# Reading an antibody interface on a DUF488 protein

The target is a DUF488 domain-containing protein, or possibly one domain of it. Its site is largely helical, mixing acidic residues such as E54, D55, D59 and E104 with nonpolar and aromatic ones such as M58, Y65, F101 and I105.

Target sequence: MNVYTYQIAKWRKVRQKHIFPLDTTIKSGEELLAPTWNMVMGHKAGAITDEQYEDAYMDILSERYAAFPDYFEWLTELDKVALGCYCPAGKFCHRHILVKFLKEITEVNYLGEIE

The binder is an antibody Fv, numbered sequentially along its heavy and light chains. Residues labelled heavy or light are the binder's, and all others are the target's.

Starting design: VH: QVQLVQSGAEVKKPGSSVKVSCKASGGSFSNSAIGWVRQAPGQGLEWVGSVVLIRGKTNYARKFQGRVTITADKSSNIAYMELTSLRFEDTAVYYCARSKPYKTSKRFYSYFNGMDVWGQGTTVTVSS VL: QSALTQPPSASGSPGQSVTISCTGTYNGGEKLFFVSWYQQHAGKVPKLMIFEKNKRPSGVPDRFSGSKSGNTASLTVSGLQAEDEADYYCSSVRLKQKAWVFGGGTKLTVL

Co-folded model of the target and the binder:
Amino acid sequence: MNVYTYQIAKWRKVRQKHIFPLDTTIKSGEELLAPTWNMVMGHKAGAITDEQYEDAYMDILSERYAAFPDYFEWLTELDKVALGCYCPAGKFCHRHILVKFLKEITEVNYLGEIE
Amino acid sequence: QVQLVQSGAEVKKPGSSVKVSCKASGGSFSNSAIGWVRQAPGQGLEWVGSVVLIRGKTNYARKFQGRVTITADKSSNIAYMELTSLRFEDTAVYYCARSKPYKTSKRFYSYFNGMDVWGQGTTVTVSS
Amino acid sequence: QSALTQPPSASGSPGQSVTISCTGTYNGGEKLFFVSWYQQHAGKVPKLMIFEKNKRPSGVPDRFSGSKSGNTASLTVSGLQAEDEADYYCSSVRLKQKAWVFGGGTKLTVL
């Protein structure tokens, strides 16, 4: 599985490269890949650290993986995918944690941020 | 109250096969996973494999792949583990254990919630 | 060698707290998923004490607690009692293989 990350505003660059753009945001994206409102709000408020956020998000992803095997089978069969979020490149973001999770369930070649 | 009752102790020669049974009483397997875990004398716990009964899906530890077959019969509430090409190092107590489903949504369950009911164990001795 | 590392032994006096660690060591620190803890008294079958890192089955005293951070899980036994003397095993699930992995076990001695 060849995996990129991108900022959603740059979706045209993803399409131009013939990479499947995947929205991972809470409201408009893939629900099974999105973080929860509670963990996002807790992190923004300083109530949880980056490490606590990563642990919580990894646990939620593992629970969804066990519960929705057909979805993750479909996902892991994609050849080239770009994981999208609103966050600027280089900032702490759940899309980088999602790359780490995909490495726990399939062979992943992470090829970096698209612009 | 569910109990798991296993078949009796077995003495086998190297190169032979063993088939251990695990029967549920006081309840049903119907929504469970059945795992098989062994413990060699003086050693720790080692997972052999599991079957998810609703789907008939089996998973085996890599070291047993090709030598182990796990089956289950929902109608009789019996699960089986067969281990072939027995070696001296296969001497152990073999446990069956139930993994209770964890409901994650209305229709979906996880079977990774730990093994909450254990059989009494079946001693398999491999000796010439 | 086990992919989950536990200390081979731990000890405490009655009324004290003891913490047993469980660390994923495959590929330099494998993350743990669906962590469970089992108690096994000598000559007895294992008993599930903790599942999903920190949940207790019905009938397990609340002095048994679990936690997990990244590649390390912990079982804490507070208010240590003589009957807590047993072997303790952690387990995790390798998601790709859908395989259970057990730690090597920890012998807990109550002094």

Every structure and binding effect here is computed, and only experiments could confirm them. Each variant is built on and compared with the template, the best design so far.

## K to N at light position 96

Problem: How does K to N at light position 96 compare with the template?

Solution: It is predicted to bind far worse. In CDR-L3, light K96 forms a salt bridge with E107, rests against I105 and T106, and shares a backbone hydrogen bond with E104. The variant has no reliable pose. Asparagine is shorter and neutral, so lost reach and charge are likely causes.

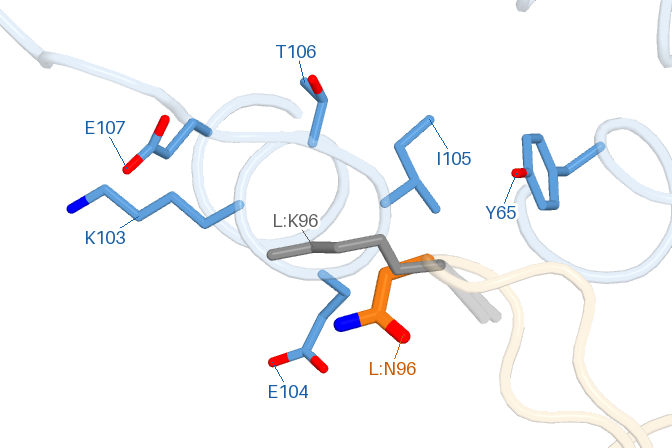
K to N at light position 96 near E104, I105 and E107, with the old side chain gray, the new one orange and target residues blue. Dashes in these pictures mark polar contacts in a single prediction; the text follows the consensus of the predictions, so the two can differ.

## S to M at heavy position 105, S to A at heavy position 110

Problem: What do S to M at heavy position 105 and S to A at heavy position 110 do to binding?

Solution: They sharply weaken predicted binding. These CDR-H3 serines only graze F68 and A66, respectively, yet the variant finds no convincing placement. Such light contacts do not explain the loss, though added bulk or missing hydroxyls might disturb the loop.

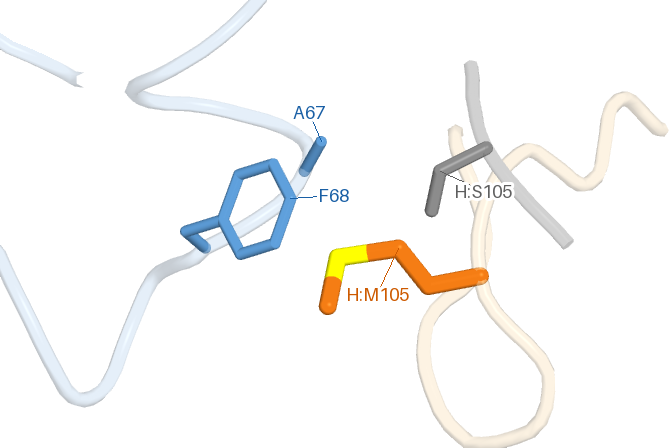
S to M at heavy position 105 near A67 and F68, overlaid on the earlier design's pose.

## F to L at heavy position 108, Y to F at heavy position 109

Problem: Does combining F to L at heavy position 108 with Y to F at heavy position 109 outperform the template?

Solution: Yes, in the prediction, and this becomes the template. Heavy F108 lies against A67 and F68, whereas leucine makes no lasting contact. Heavy Y109 only brushes A66, whereas phenylalanine packs against P69. A ring without its hydroxyl may suit that nonpolar surface, but neither edit can be credited alone.

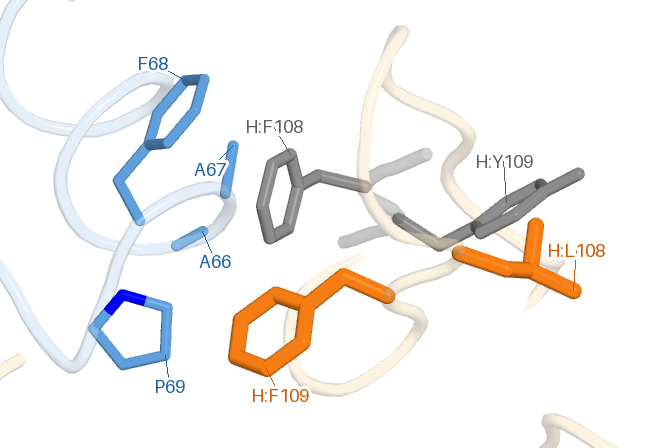
F to L at heavy position 108 and Y to F at heavy position 109, beside A66, A67, F68 and P69.

## L to V at light position 95, K to Y at light position 98

Problem: If built, would a variant with L to V at light position 95 and K to Y at light position 98 beat the template?

Solution: Probably not; it is predicted to fall far short. Light L95 nestles against Y65, F101 and I105, while light K98 skims Y65. The variant yields no trustworthy pose. Valine may be too short for this hydrophobic patch, although the new tyrosine could also be responsible.

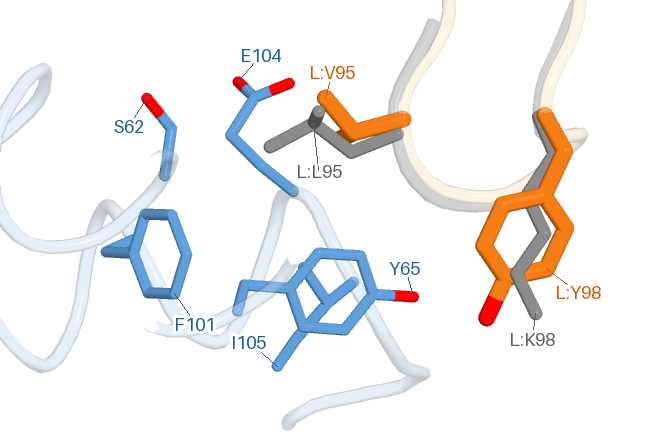
L to V at light position 95 and K to Y at light position 98 near Y65, F101 and I105, overlaid on the earlier pose.

## F to W at heavy position 109, L to I at light position 95

Problem: Is F to W at heavy position 109, with L to I at light position 95, an upgrade or a downgrade?

Solution: It is a large predicted downgrade. The template has heavy F109 on P69 and light L95 on the hydrophobic patch, but the variant cannot be placed with confidence. Tryptophan adds bulk and isoleucine branches closer to the backbone, and either could spoil the fit.

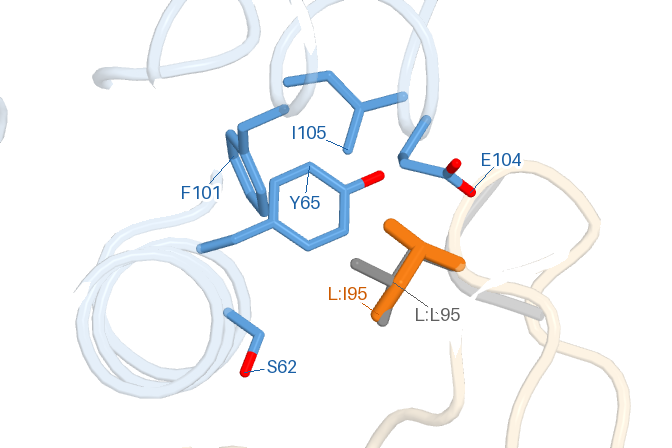
L to I at light position 95 near Y65, F101 and I105, overlaid on the earlier pose.

## L to F at light position 95

Problem: How does L to F at light position 95 fare against the template?

Solution: Its predicted binding is much poorer. Leucine's packing with Y65, F101 and I105 gives way to an uncertain pose. This single edit suggests that hydrophobicity is not enough here and that shape matters too.

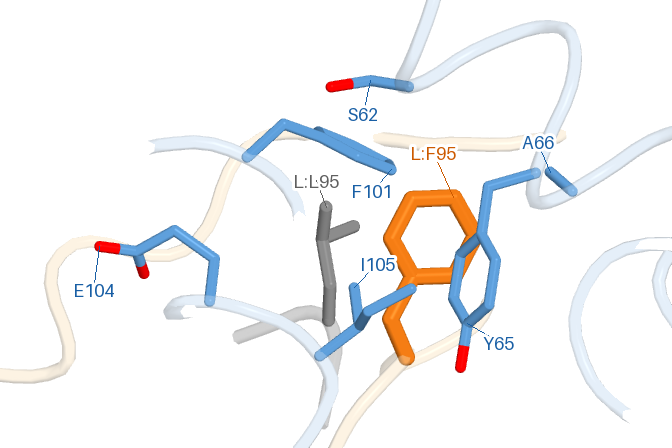
L to F at light position 95 beside Y65, F101 and I105.

## F to L at light position 33

Problem: What does F to L at light position 33 do to binding?

Solution: It greatly weakens modelled binding. In CDR-L1, light F33 spans M58, S62 and E104, and with leucine no dependable pose emerges. A broad, flat ring probably covers this surface better than an aliphatic chain.

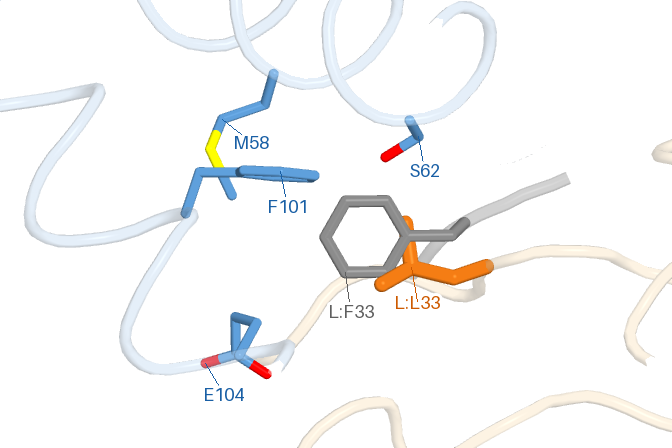
F to L at light position 33 beside M58, S62 and E104.

## Y to E at heavy position 111

Problem: Is it fair to say that Y to E at heavy position 111 outperforms the template?

Solution: Yes, it is predicted to bind better and becomes the template. Neither side chain touches the target consistently, so contacts do not explain the gain. An indirect effect on the shape of CDR-H3 is one possibility.

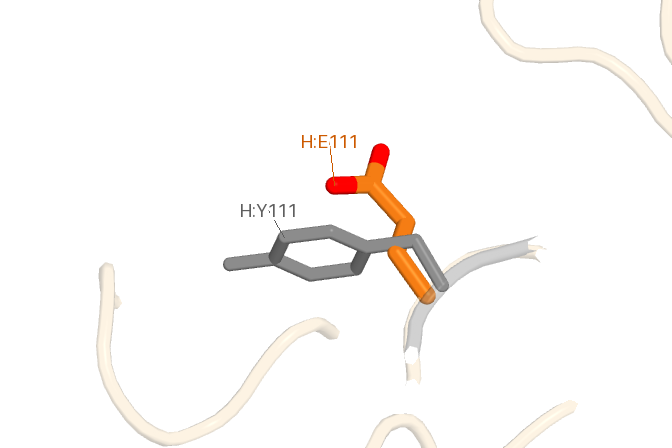
Y to E at heavy position 111, with no target residue near enough to draw.

## R to S at heavy position 55, F to K at light position 33

Problem: Would R to S at heavy position 55, with F to K at light position 33, beat the template?

Solution: Probably not; predicted binding falls steeply. Serine loses the contact that heavy R55, in CDR-H2, makes with P69. Light K33 keeps S62 and forms a salt bridge with E104, but leaves M58. Light K31 also shifts its salt bridge from E54 to D55. The new charge pair seemingly cannot repay the lost packing, though both edits may contribute.

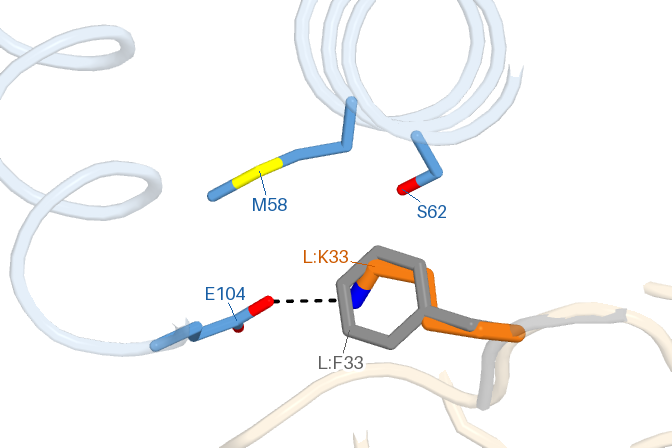
F to K at light position 33 beside M58, S62 and E104.

## F to P at heavy position 109, F to I at light position 34

Problem: Is F to P at heavy position 109, with F to I at light position 34, an upgrade or a downgrade?

Solution: Neither; it is a predicted sideways move, and the template stays. Heavy F109 now packs against A66 and A67, whereas proline only grazes A67 and P69. Light I34 keeps S62 but loses A66, and light K31 loses its bridge to E54. New packing by heavy Y102 on A66 and A67, and heavy T104 on F68, may compensate.

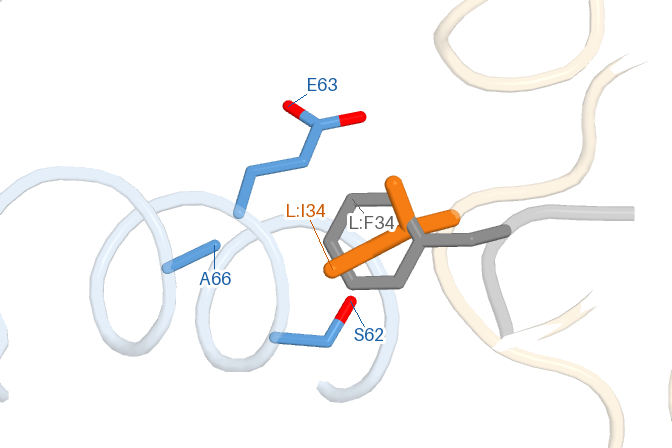
F to I at light position 34 beside S62, E63 and A66.

## R to T at heavy position 55, L to M at light position 95

Problem: How does R to T at heavy position 55, with L to M at light position 95, compare with the template?

Solution: It is predicted to underperform. Threonine loses the P69 contact. Flexible methionine still reaches S62, Y65, F101 and I105, but the hydrogen bond from light L95's backbone to Y65 disappears. Either loss may outweigh a new hydrogen bond from light K96 to the K103 backbone.

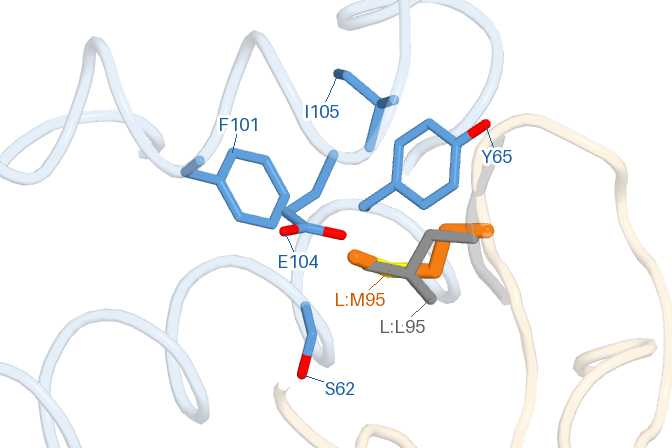
L to M at light position 95 beside S62, Y65, F101 and I105.

## K to N at light position 53, L to W at light position 95

Problem: What do K to N at light position 53 and L to W at light position 95 do to binding?

Solution: Predicted binding drops heavily, and no credible pose remains. Asparagine cannot reproduce the salt bridge from light K53, in CDR-L2, to D59. Tryptophan may also crowd the patch that leucine fits.

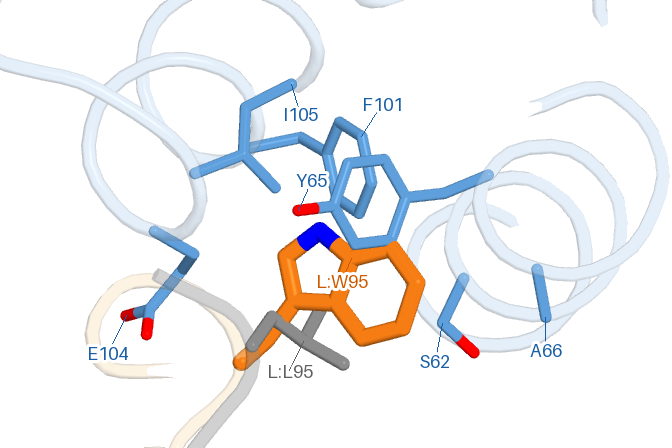
L to W at light position 95 near Y65, F101 and I105, overlaid on the earlier pose.

## F to P at heavy position 109, L to I at light position 95

Problem: Does F to P at heavy position 109, with L to I at light position 95, outperform the template?

Solution: No, it is predicted to do far worse. Proline keeps A66 but loses A67. Isoleucine retains Y65, F101 and I105, but loses S62 and the backbone hydrogen bond to Y65. Proline was tolerated in an earlier pairing, so suspicion falls on isoleucine, without proof.

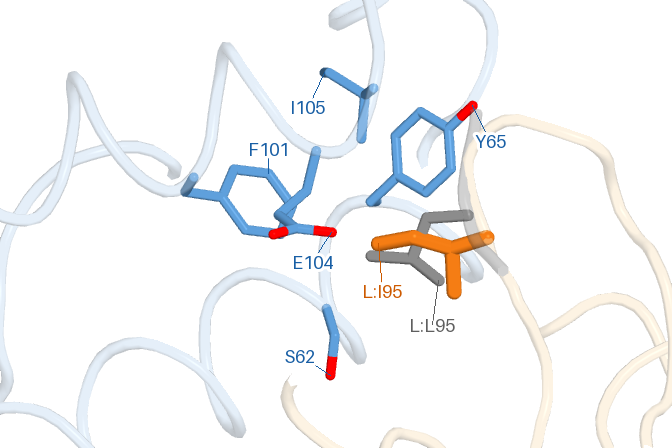
L to I at light position 95 beside S62, Y65, F101 and I105.

## L to N at light position 32

Problem: Would L to N at light position 32 beat the template?

Solution: Probably not; it is expected to bind much more weakly. Light L32 has only a glancing contact with D59, which cannot explain why the variant lacks a reliable pose. The leucine may help hold CDR-L1 in shape.

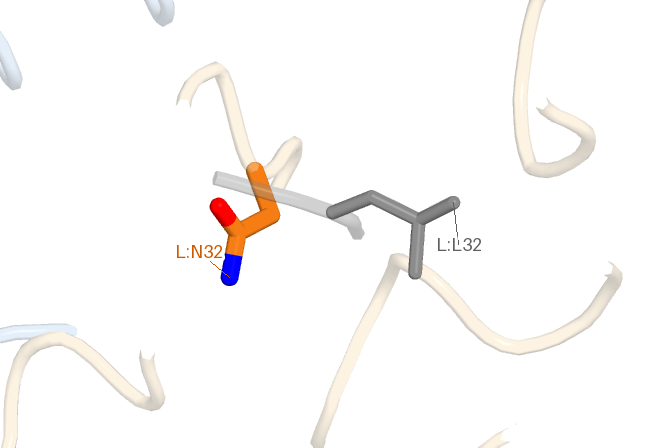
L to N at light position 32, overlaid on the earlier pose, with no target residue near enough to draw.

## F to Y at heavy position 109, K to R at light position 31

Problem: Is F to Y at heavy position 109, with K to R at light position 31, an upgrade or a downgrade?

Solution: It is a predicted upgrade and becomes the template. Light K31 bridges to E54, whereas arginine pairs with both E54 and D55 and keeps M58. Its broad guanidinium group plausibly suits neighboring acids. The restored heavy Y109 touches A66 and A67 more lightly than phenylalanine. Heavy R55 also gains a salt bridge with E73, and light L95 a contact with E104. The two edits' shares cannot be separated.

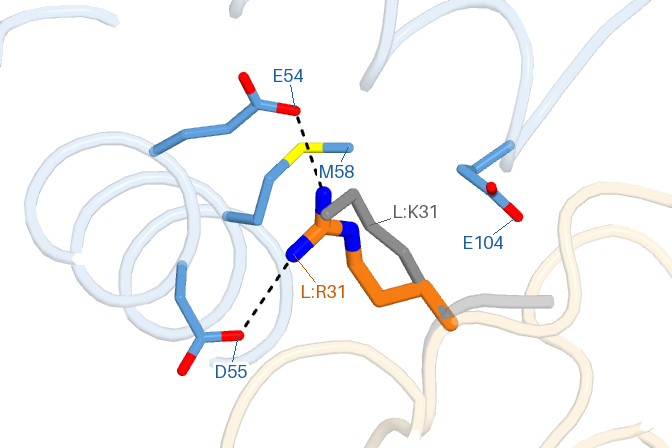
K to R at light position 31 beside E54, D55 and M58.

## What this target wants

The best design carries F to L at heavy position 108, Y to E at heavy position 111 and K to R at light position 31. It is predicted to bind far better than the start, with a confidently modelled interface.

Final design: VH: QVQLVQSGAEVKKPGSSVKVSCKASGGSFSNSAIGWVRQAPGQGLEWVGSVVLIRGKTNYARKFQGRVTITADKSSNIAYMELTSLRFEDTAVYYCARSKPYKTSKRLYSEFNGMDVWGQGTTVTVSS VL: QSALTQPPSASGSPGQSVTISCTGTYNGGERLFFVSWYQQHAGKVPKLMIFEKNKRPSGVPDRFSGSKSGNTASLTVSGLQAEDEADYYCSSVRLKQKAWVFGGGTKLTVL

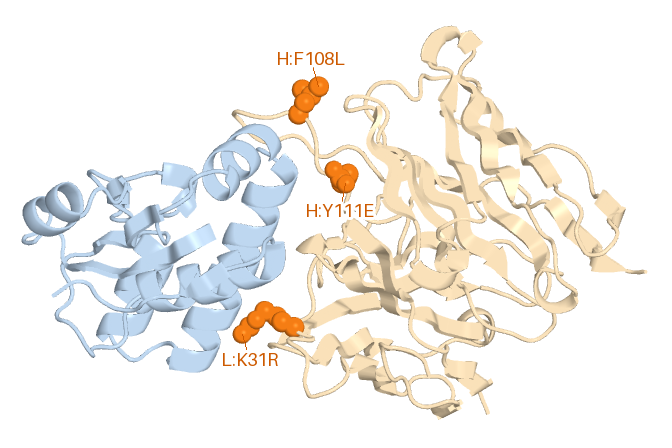
The final complex, with the target pale blue, the binder pale orange and side chains that differ from the start as orange spheres.

The predictions favor long, positive side chains facing the target's acids. Light R31 meets E54 and D55, light K53 meets D59, light K68 meets D55 and D59, and light K96 meets E107. Heavy R55 pairs with D70 and E73, and heavy K106 with E31.

They also favor closely fitted packing, with leucine at light position 95 against Y65, F101 and I105, and phenylalanine at light position 33 across M58, S62 and E104. Heavy R107 and F112 cover the stretch from Y65 to F68, while heavy position 109 appears more forgiving.

The modelled outcomes argue against replacing light L95 or F33, or swapping interface lysines and arginines for short, neutral residues. They also urge care with loop residues that hardly meet the target, since light position 32 and heavy position 111 both change predicted binding.